Mutations in a nanobody designed against a cyanobacterial HicB antitoxin

The target was a HicB family antitoxin of a type II toxin-antitoxin system from Cyanophyceae, possibly a single domain of the protein. The site comprised a strand, its adjoining loop and the face of an acidic helix.

Target sequence: MLNYKGYTGQLNIDIEAGLIFGRVLGIRDVVTFKGDTVVEAKQAFQDSVDDYLEFCQELGQEPD

Starting nanobody (VHH, 124 residues): QVQLQESGGGLEQAGDSLRLSCAASGLTSLNYAMGWFRQAPGKEREFVAYIDGNDGSTYYTNSVKGRFTISRDNAKNTVYLQMNSLKPEDTAVYYCARALGNTGDESEEYYHYWGQGTQVTVSS

This is the structural model for those sequences.
Amino acid sequence: MLNYKGYTGQLNIDIEAGLIFGRVLGIRDVVTFKGDTVVEAKQAFQDSVDDYLEFCQELGQEPD
Amino acid sequence: QVQLQESGGGLEQAGDSLRLSCAASGLTSLNYAMGWFRQAPGKEREFVAYIDGNDGSTYYTNSVKGRFTISRDNAKNTVYLQMNSLKPEDTAVYYCARALGNTGDESEEYYHYWGQGTQVTVSS
């Protein structure tokens, strides 16, 4: 499990595809990401959380 | 402040080609996924194609495979839909959409920003 700015990211490994897929947990919006490595997947998770927070701010919506 | 603007729609004849553009403005990351959806009169909006961020993997609905190509120019923050061998059933309003993450899906719930749409009309 990844953590960033109070959000949790769940990772799943697709061995046949050689990819790491993930989802931001505990939020109402569907936010998913992937990377070829743990480092890339972690960066994609952090970018997704930052984008989610900005999206909420633009809507005047309180983040989950 | 993320804004999406589609352009390039028009009236075409069956068999013609057309390229749609979706210019994205705003924002810190270029690694997000983008998609194209379309809605014909009296029908539900349907998935056409998406392109993942980072690795640029592409995915298409079956009816457009081999005819349509989604691509991205990161320097211009623009996503394209090249539509070849147009058919009357391709007639629809085409919408561009942006995810918050770098993976897309054929489901609309994965996309959080949407453009206003551009009309494509194909006559036989």

Residues were numbered sequentially along each chain, without an antibody numbering scheme. All structures and binding effects were computed, and none was measured. Each design was compared with the parent sequence, the best obtained up to that point. Mutations were confined to the nanobody.

In the starting model, CDR3 lay along target residues D29 to K34 and reached D51, Y52, F55 and E58 on the helix. CDR2 met target K34, and the nanobody's N-terminus met target E58.

The first design combined T103->F and H112->N in CDR3, and its predicted affinity was much lower. The T103 side chain had hydrogen-bonded to the backbone of target T32 and F33, which phenylalanine, lacking a hydroxyl, could not do. N112 still touched target F55 but gave up the histidine's contact with D29 and its bond to the V30 backbone. Nanobody Y113 also lost its bond to target E58.

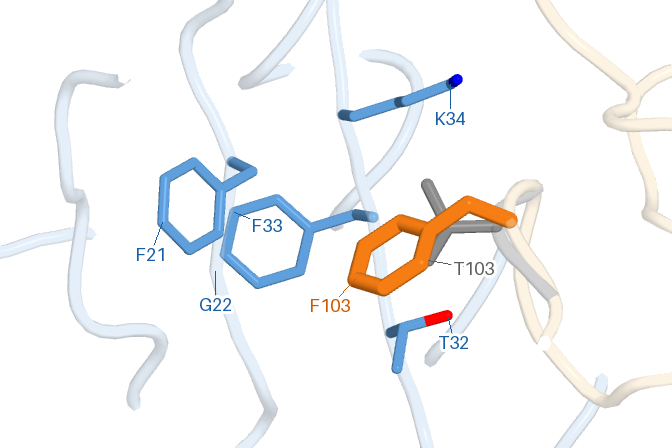
T103->F near target T32, F33 and K34, with the old side chain in gray, the new one in orange and target residues in blue. Dashes in these pictures mark polar contacts in a single prediction; a bond that most other predictions lack is treated as absent in the text.

L100->N with H112->F was strongly disfavored by the calculation. L100 had sat against target V31, D51, Y52 and F55, a largely hydrophobic patch that the shorter, polar asparagine might fill poorly. F112 could not reproduce the histidine's hydrogen bond. No reliable pose emerged, so the new contacts were unknown.

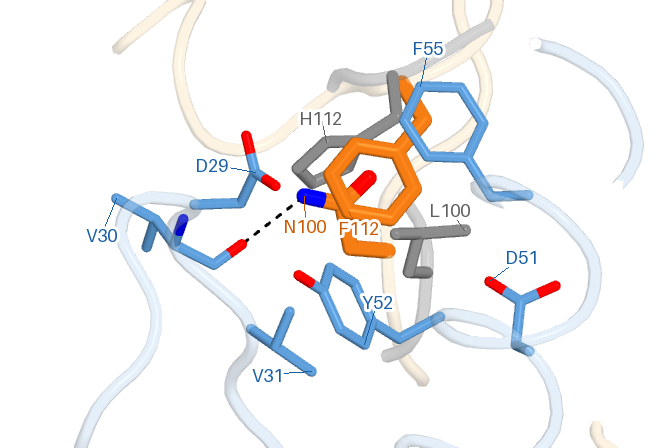
L100->N and H112->F with target D29, V30, V31, D51, Y52 and F55.

R98->Y, L100->Y and Y113->I together reduced predicted affinity sharply and left the binding mode uncertain. The mutations removed the charge that R98 had paired with target D51 and the hydroxyl that Y113 had offered to target E58, while enlarging residue 100. Any of these could have contributed.

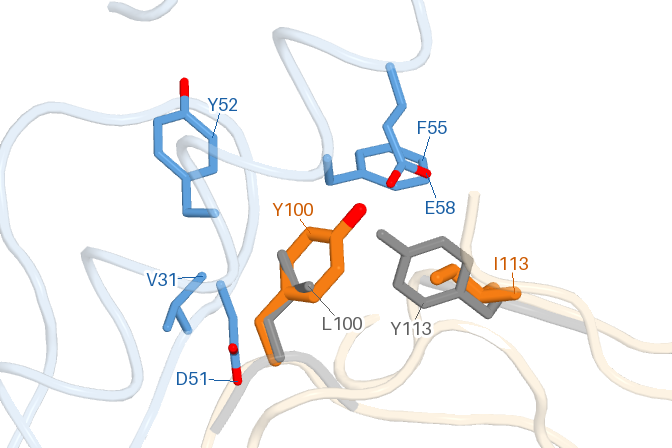
L100->Y and Y113->I with target V31, D51, Y52, F55 and E58.

For T103->Y plus Y110->L, predicted affinity was far lower. Y103 rested on target T32, F33 and K34 without the threonine's hydrogen bonds, and the main-chain bond between nanobody N102 and target T32 disappeared. L110 retained the tyrosine's contacts with target V30 and T32, so the clearer structural change lay around position 103.

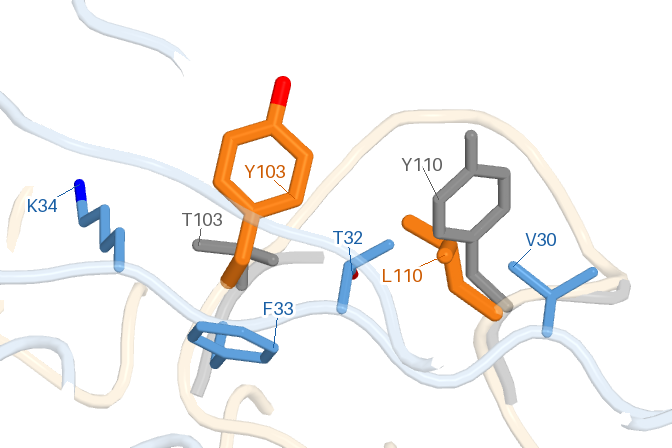
T103->Y and Y110->L with target V30, T32, F33 and K34.

N31->Y in CDR1 and D52->K in CDR2 formed a pair that the calculation heavily disfavored. N31 had made no persistent contact, whereas D52 had formed a salt bridge with target K34. The complex could not be modelled with confidence, but repulsion between the lysines was a plausible cause.

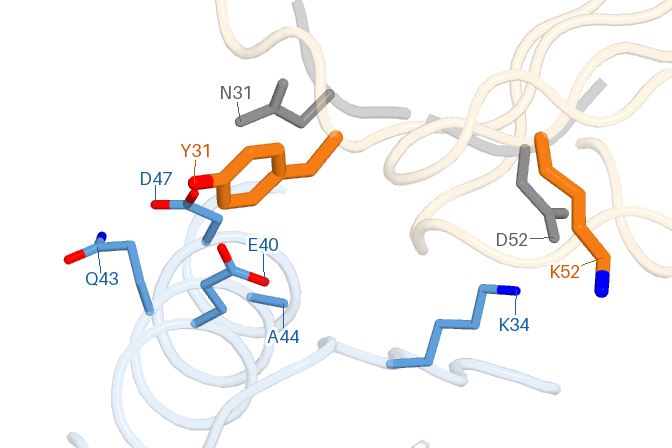
D52->K and N31->Y with target K34, E40, Q43, A44 and D47.

With S29->G, D52->S and G101->L, predicted affinity fell steeply, and no dependable pose was found. S29 had only grazed the target helix, and S52 removed a charge partner of target K34. G101 had lain just within reach of target V31, T32 and S48, where a leucine may have been too large.

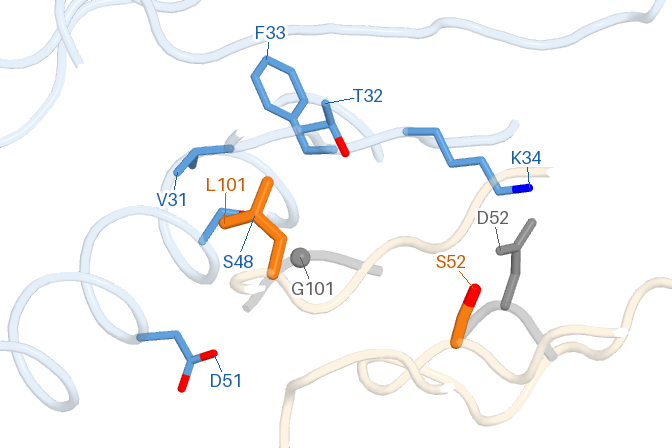
G101->L and D52->S with target V31, T32, F33, K34, S48 and D51.

L27->A in CDR1, paired with D52->S, gave lower predicted affinity. L27 had no lasting contact, and A27 merely brushed target E54. S52 made only marginal contact with target K34. Loss of the aspartate's salt bridge was the likelier explanation, despite a new bond from the L100 backbone to target S48.

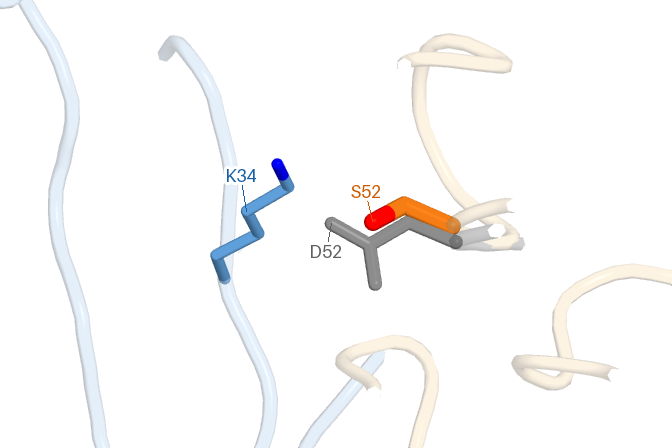
D52->S beside target K34.

The calculation strongly disfavored S57->W, N102->H and T103->Y in combination. S57 in CDR2 had been peripheral to target K34, but N102 and T103 had hydrogen-bonded along the target strand from T32 to K34. Rings at both positions may have crowded the strand, although no trustworthy pose was available to show this.

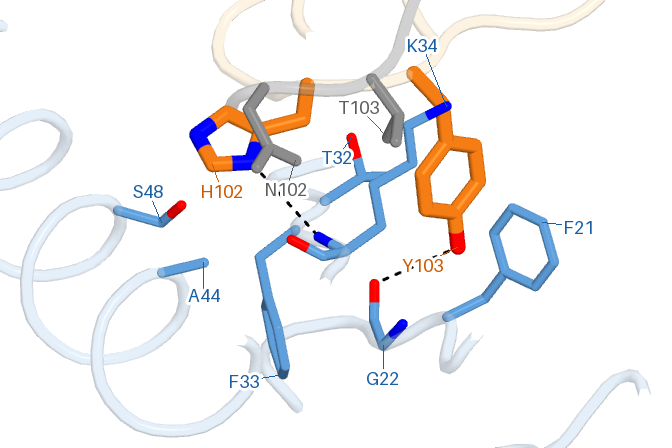
T103->Y and N102->H with target T32, F33, K34, A44 and S48.

G101->K with H112->L also had much lower predicted affinity and no well-defined pose. Lysine put a long side chain where glycine had none, close to the target strand. Leucine removed the polar group through which H112 had reached the backbone of target V30.

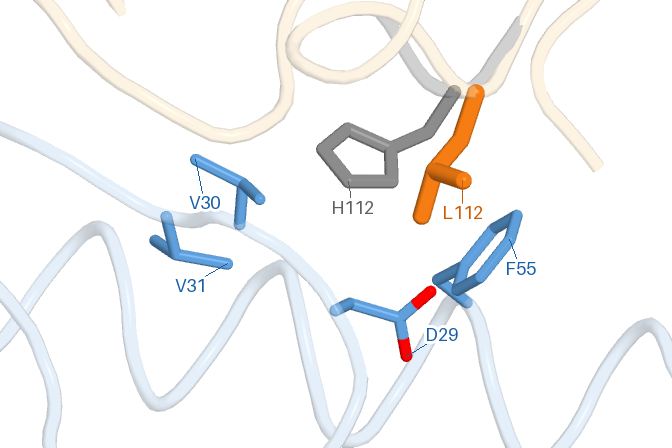
H112->L, laid onto the parent's pose, with target D29, V30, V31 and F55.

A large drop in predicted affinity followed L100->F and E108->A. Neither residue at position 108 made steady contact. F100 kept the leucine's partners and added target D29, while nanobody L30 and Y32 gained contacts with the helix. However, N102 lost its main-chain bond to target T32, and T103 lost its bonds to the target backbone, suggesting that the larger ring had shifted the loop.

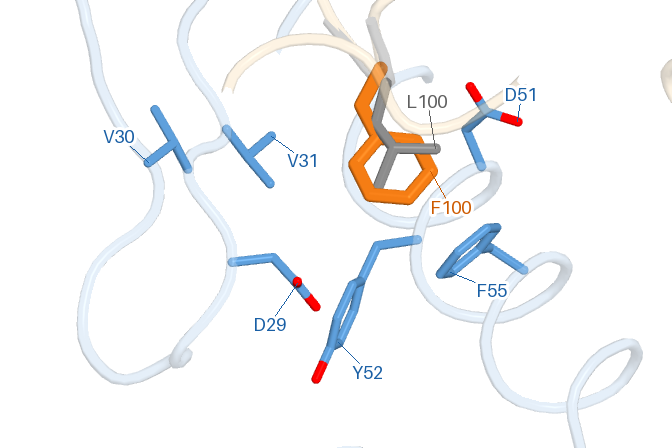
L100->F with target D29, V30, V31, D51, Y52 and F55.

The design carrying S57->G, L100->F and T103->D was strongly disfavored by the calculation. G57 lost the serine's faint contact with target K34, and F100 occupied the same patch as leucine. D103 formed a salt bridge with target K34, but this evidently did not offset the other changes. The threonine's side-chain bonds were gone, as were those from N102 to target T32 and from Y113 to target E58.

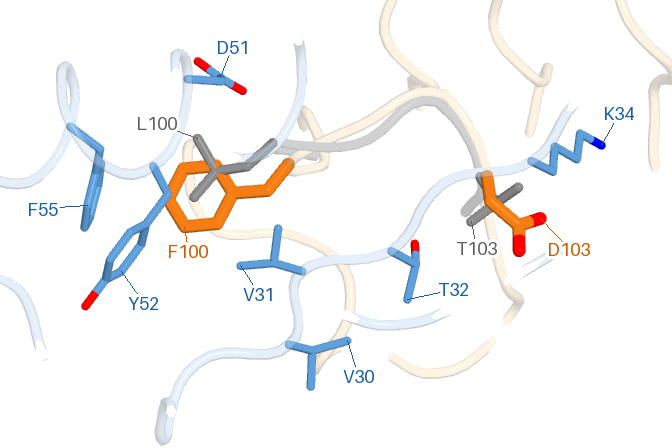
L100->F and T103->D with target V31, T32, K34, D51, Y52 and F55.

Predicted affinity was much lower for L100->Q with Y113->W. Q100 touched the same target residues as leucine, and W113 preserved the tyrosine's packing on target F55 and bond to E58. Only the main-chain bond from N102 to target T32 was lost, so the contacts did not readily explain so large an effect.

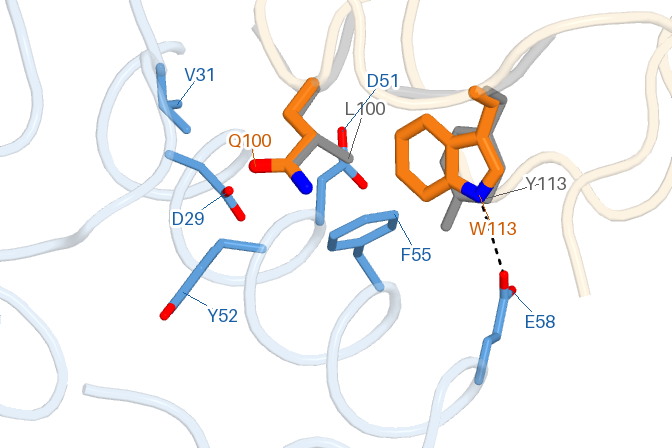
L100->Q and Y113->W with target D29, V31, D51, Y52, F55 and E58.

Y59->L, G101->S and Y110->W lowered predicted affinity greatly, leaving no credible pose. Y59 in CDR2 had skimmed target K34, and Y110 had covered target V30 and T32. Even serine may have been too much at position 101, given the limited space or a need for glycine's flexibility, but the accompanying mutations left this unresolved.

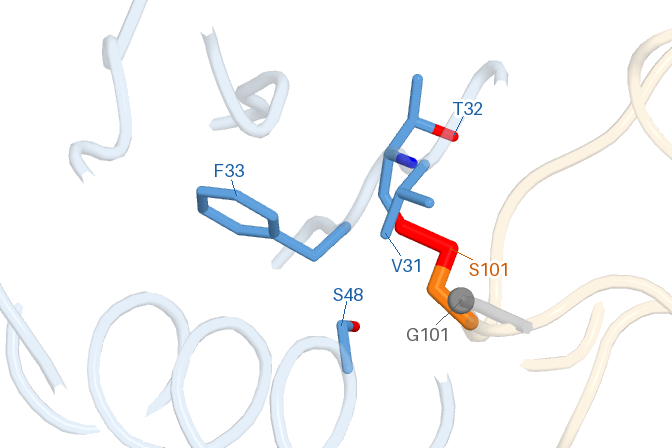
G101->S with target V31, T32, F33 and S48.

L27->R, L100->H and T103->S together gave higher predicted affinity. Where leucine had been idle, R27 formed salt bridges with target D51, E54 and E58. H100 kept the packing against target V31, Y52 and F55 and added hydrogen bonds to D29 and D51, apparently suiting both the hydrophobic patch and its acidic rim. S103 stayed against the strand, bonding to target T32 through its backbone in place of the threonine's side-chain bonds. Nanobody Y113 switched its bond from target E58 to D51, and V2 lost its bond to target E58. The main-chain bond from N102 to target T32 was also lost, indicating that it was not indispensable. No mutation could be credited alone, and all three passed into the new parent sequence.

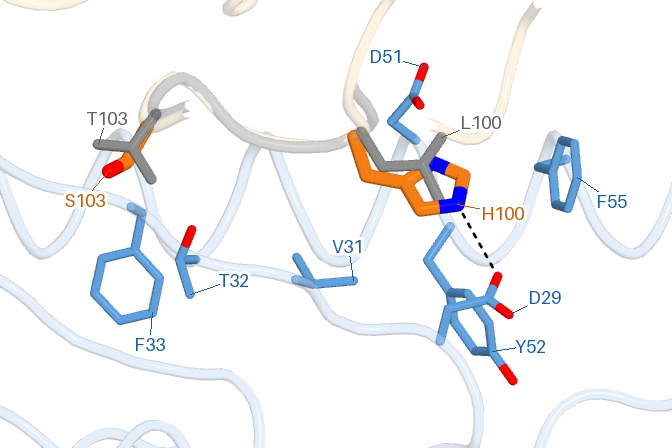
L100->H and T103->S with target D29, V31, T32, F33, D51, Y52 and F55.

Against this parent, G101->L with N102->W was heavily disfavored by the calculation. G101 had lain near target T32 and S48, while N102 had rested on F33 and K34 and bonded to the K34 backbone. No pose was assigned with confidence, consistent with this stretch of CDR3 having little room for bulk.

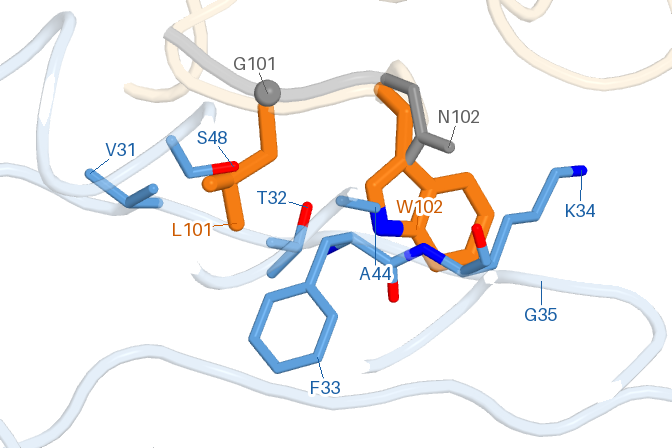
N102->W and G101->L, laid onto the parent's pose, with target T32, F33, K34 and S48.

Y32->R in CDR1 and D52->E raised predicted affinity. R32 maintained the tyrosine's contact with target D51 and added a hydrogen bond to the backbone of D47, bringing more positive charge to the acidic helix. The longer E52 preserved the salt bridge with target K34. The gain came despite lost contacts from nanobody D55, H100 and H112 to target K34, D29 and F55, respectively. Both mutations entered the parent sequence, with their individual contributions unknown.

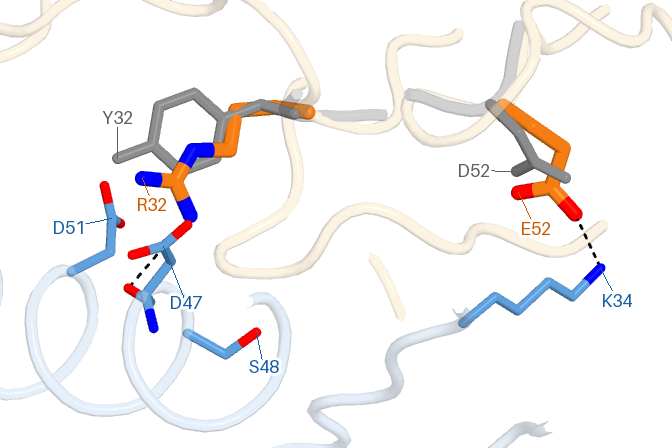
Y32->R and D52->E with target K34, D47, S48 and D51.

The combination of R27->L, E52->P and Y110->W had far lower predicted affinity. L27 gave up the arginine's salt bridges and scarcely reached target E54, while P52 lost the bridge to target K34. Nanobody Y113 no longer bonded to target D51. Since W110 kept the tyrosine's contacts with target V30 and T32, the lost charge pairs were the more probable cause.

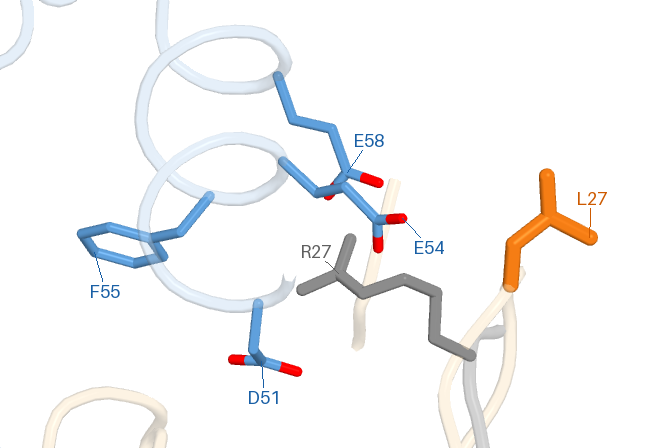
R27->L with target D51, E54, F55 and E58.

H100->E with E109->Y was strongly disfavored by the calculation and produced no reliable complex. H100 had hydrogen-bonded to target D51, which would be expected to repel a glutamate. E109 had contacted target V30, and the effect of tyrosine there could not be separated.

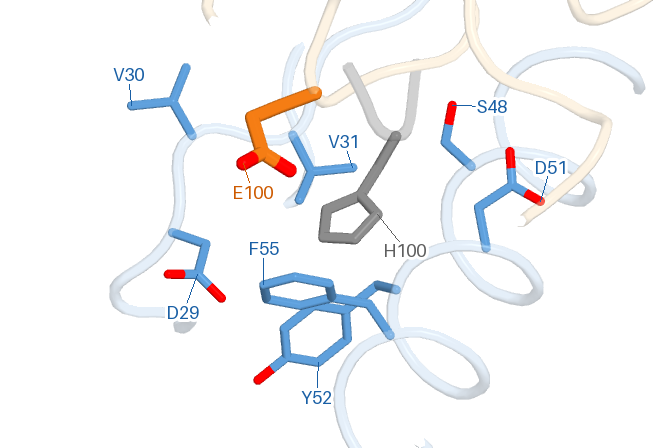
H100->E with target D29, V31, D51, Y52 and F55.

The best design overall therefore carried L27->R, Y32->R, D52->E, L100->H and T103->S. Its predicted affinity was much higher than that of the starting nanobody, and its interface was modelled with confidence.

Final sequence: QVQLQESGGGLEQAGDSLRLSCAASGRTSLNRAMGWFRQAPGKEREFVAYIEGNDGSTYYTNSVKGRFTISRDNAKNTVYLQMNSLKPEDTAVYYCARAHGNSGDESEEYYHYWGQGTQVTVSS

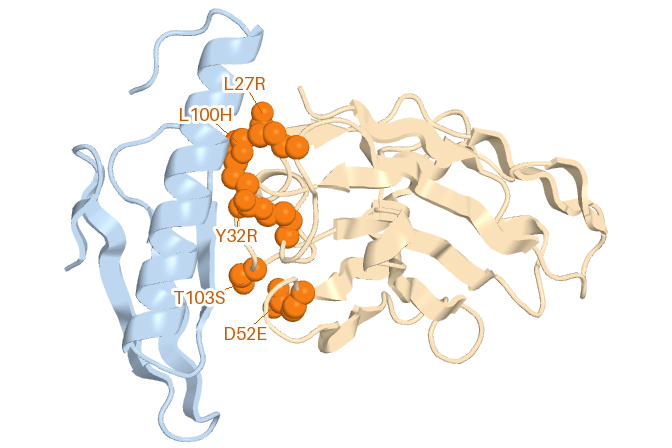
The final complex, with the target in pale blue, the nanobody in pale orange and side chains that differ from the start as orange spheres.

Although no mutation was tested alone, the predictions favored a binder matching the charges on both sides of the site. Arginines at nanobody positions 27, 32 and 98 faced the acidic helix from target D47 to E58, and an acidic residue at 52 paired with target K34. Between them, the favored CDR3 had histidine at 100, able to pack on target V31, Y52 and F55 while bonding to D51. Glycine at 101, asparagine at 102 and a small hydroxyl residue at 103 followed the target strand. Y110, H112 and Y113 completed the interface around target D29, V30 and F55, and no design replacing them was favored.

The predictions argued against losing or reversing the charge at 52, adding a side chain at 101, and placing aromatic rings at 102 or 103. At position 100, designs with phenylalanine, tyrosine, an amide or an acid were all disfavored.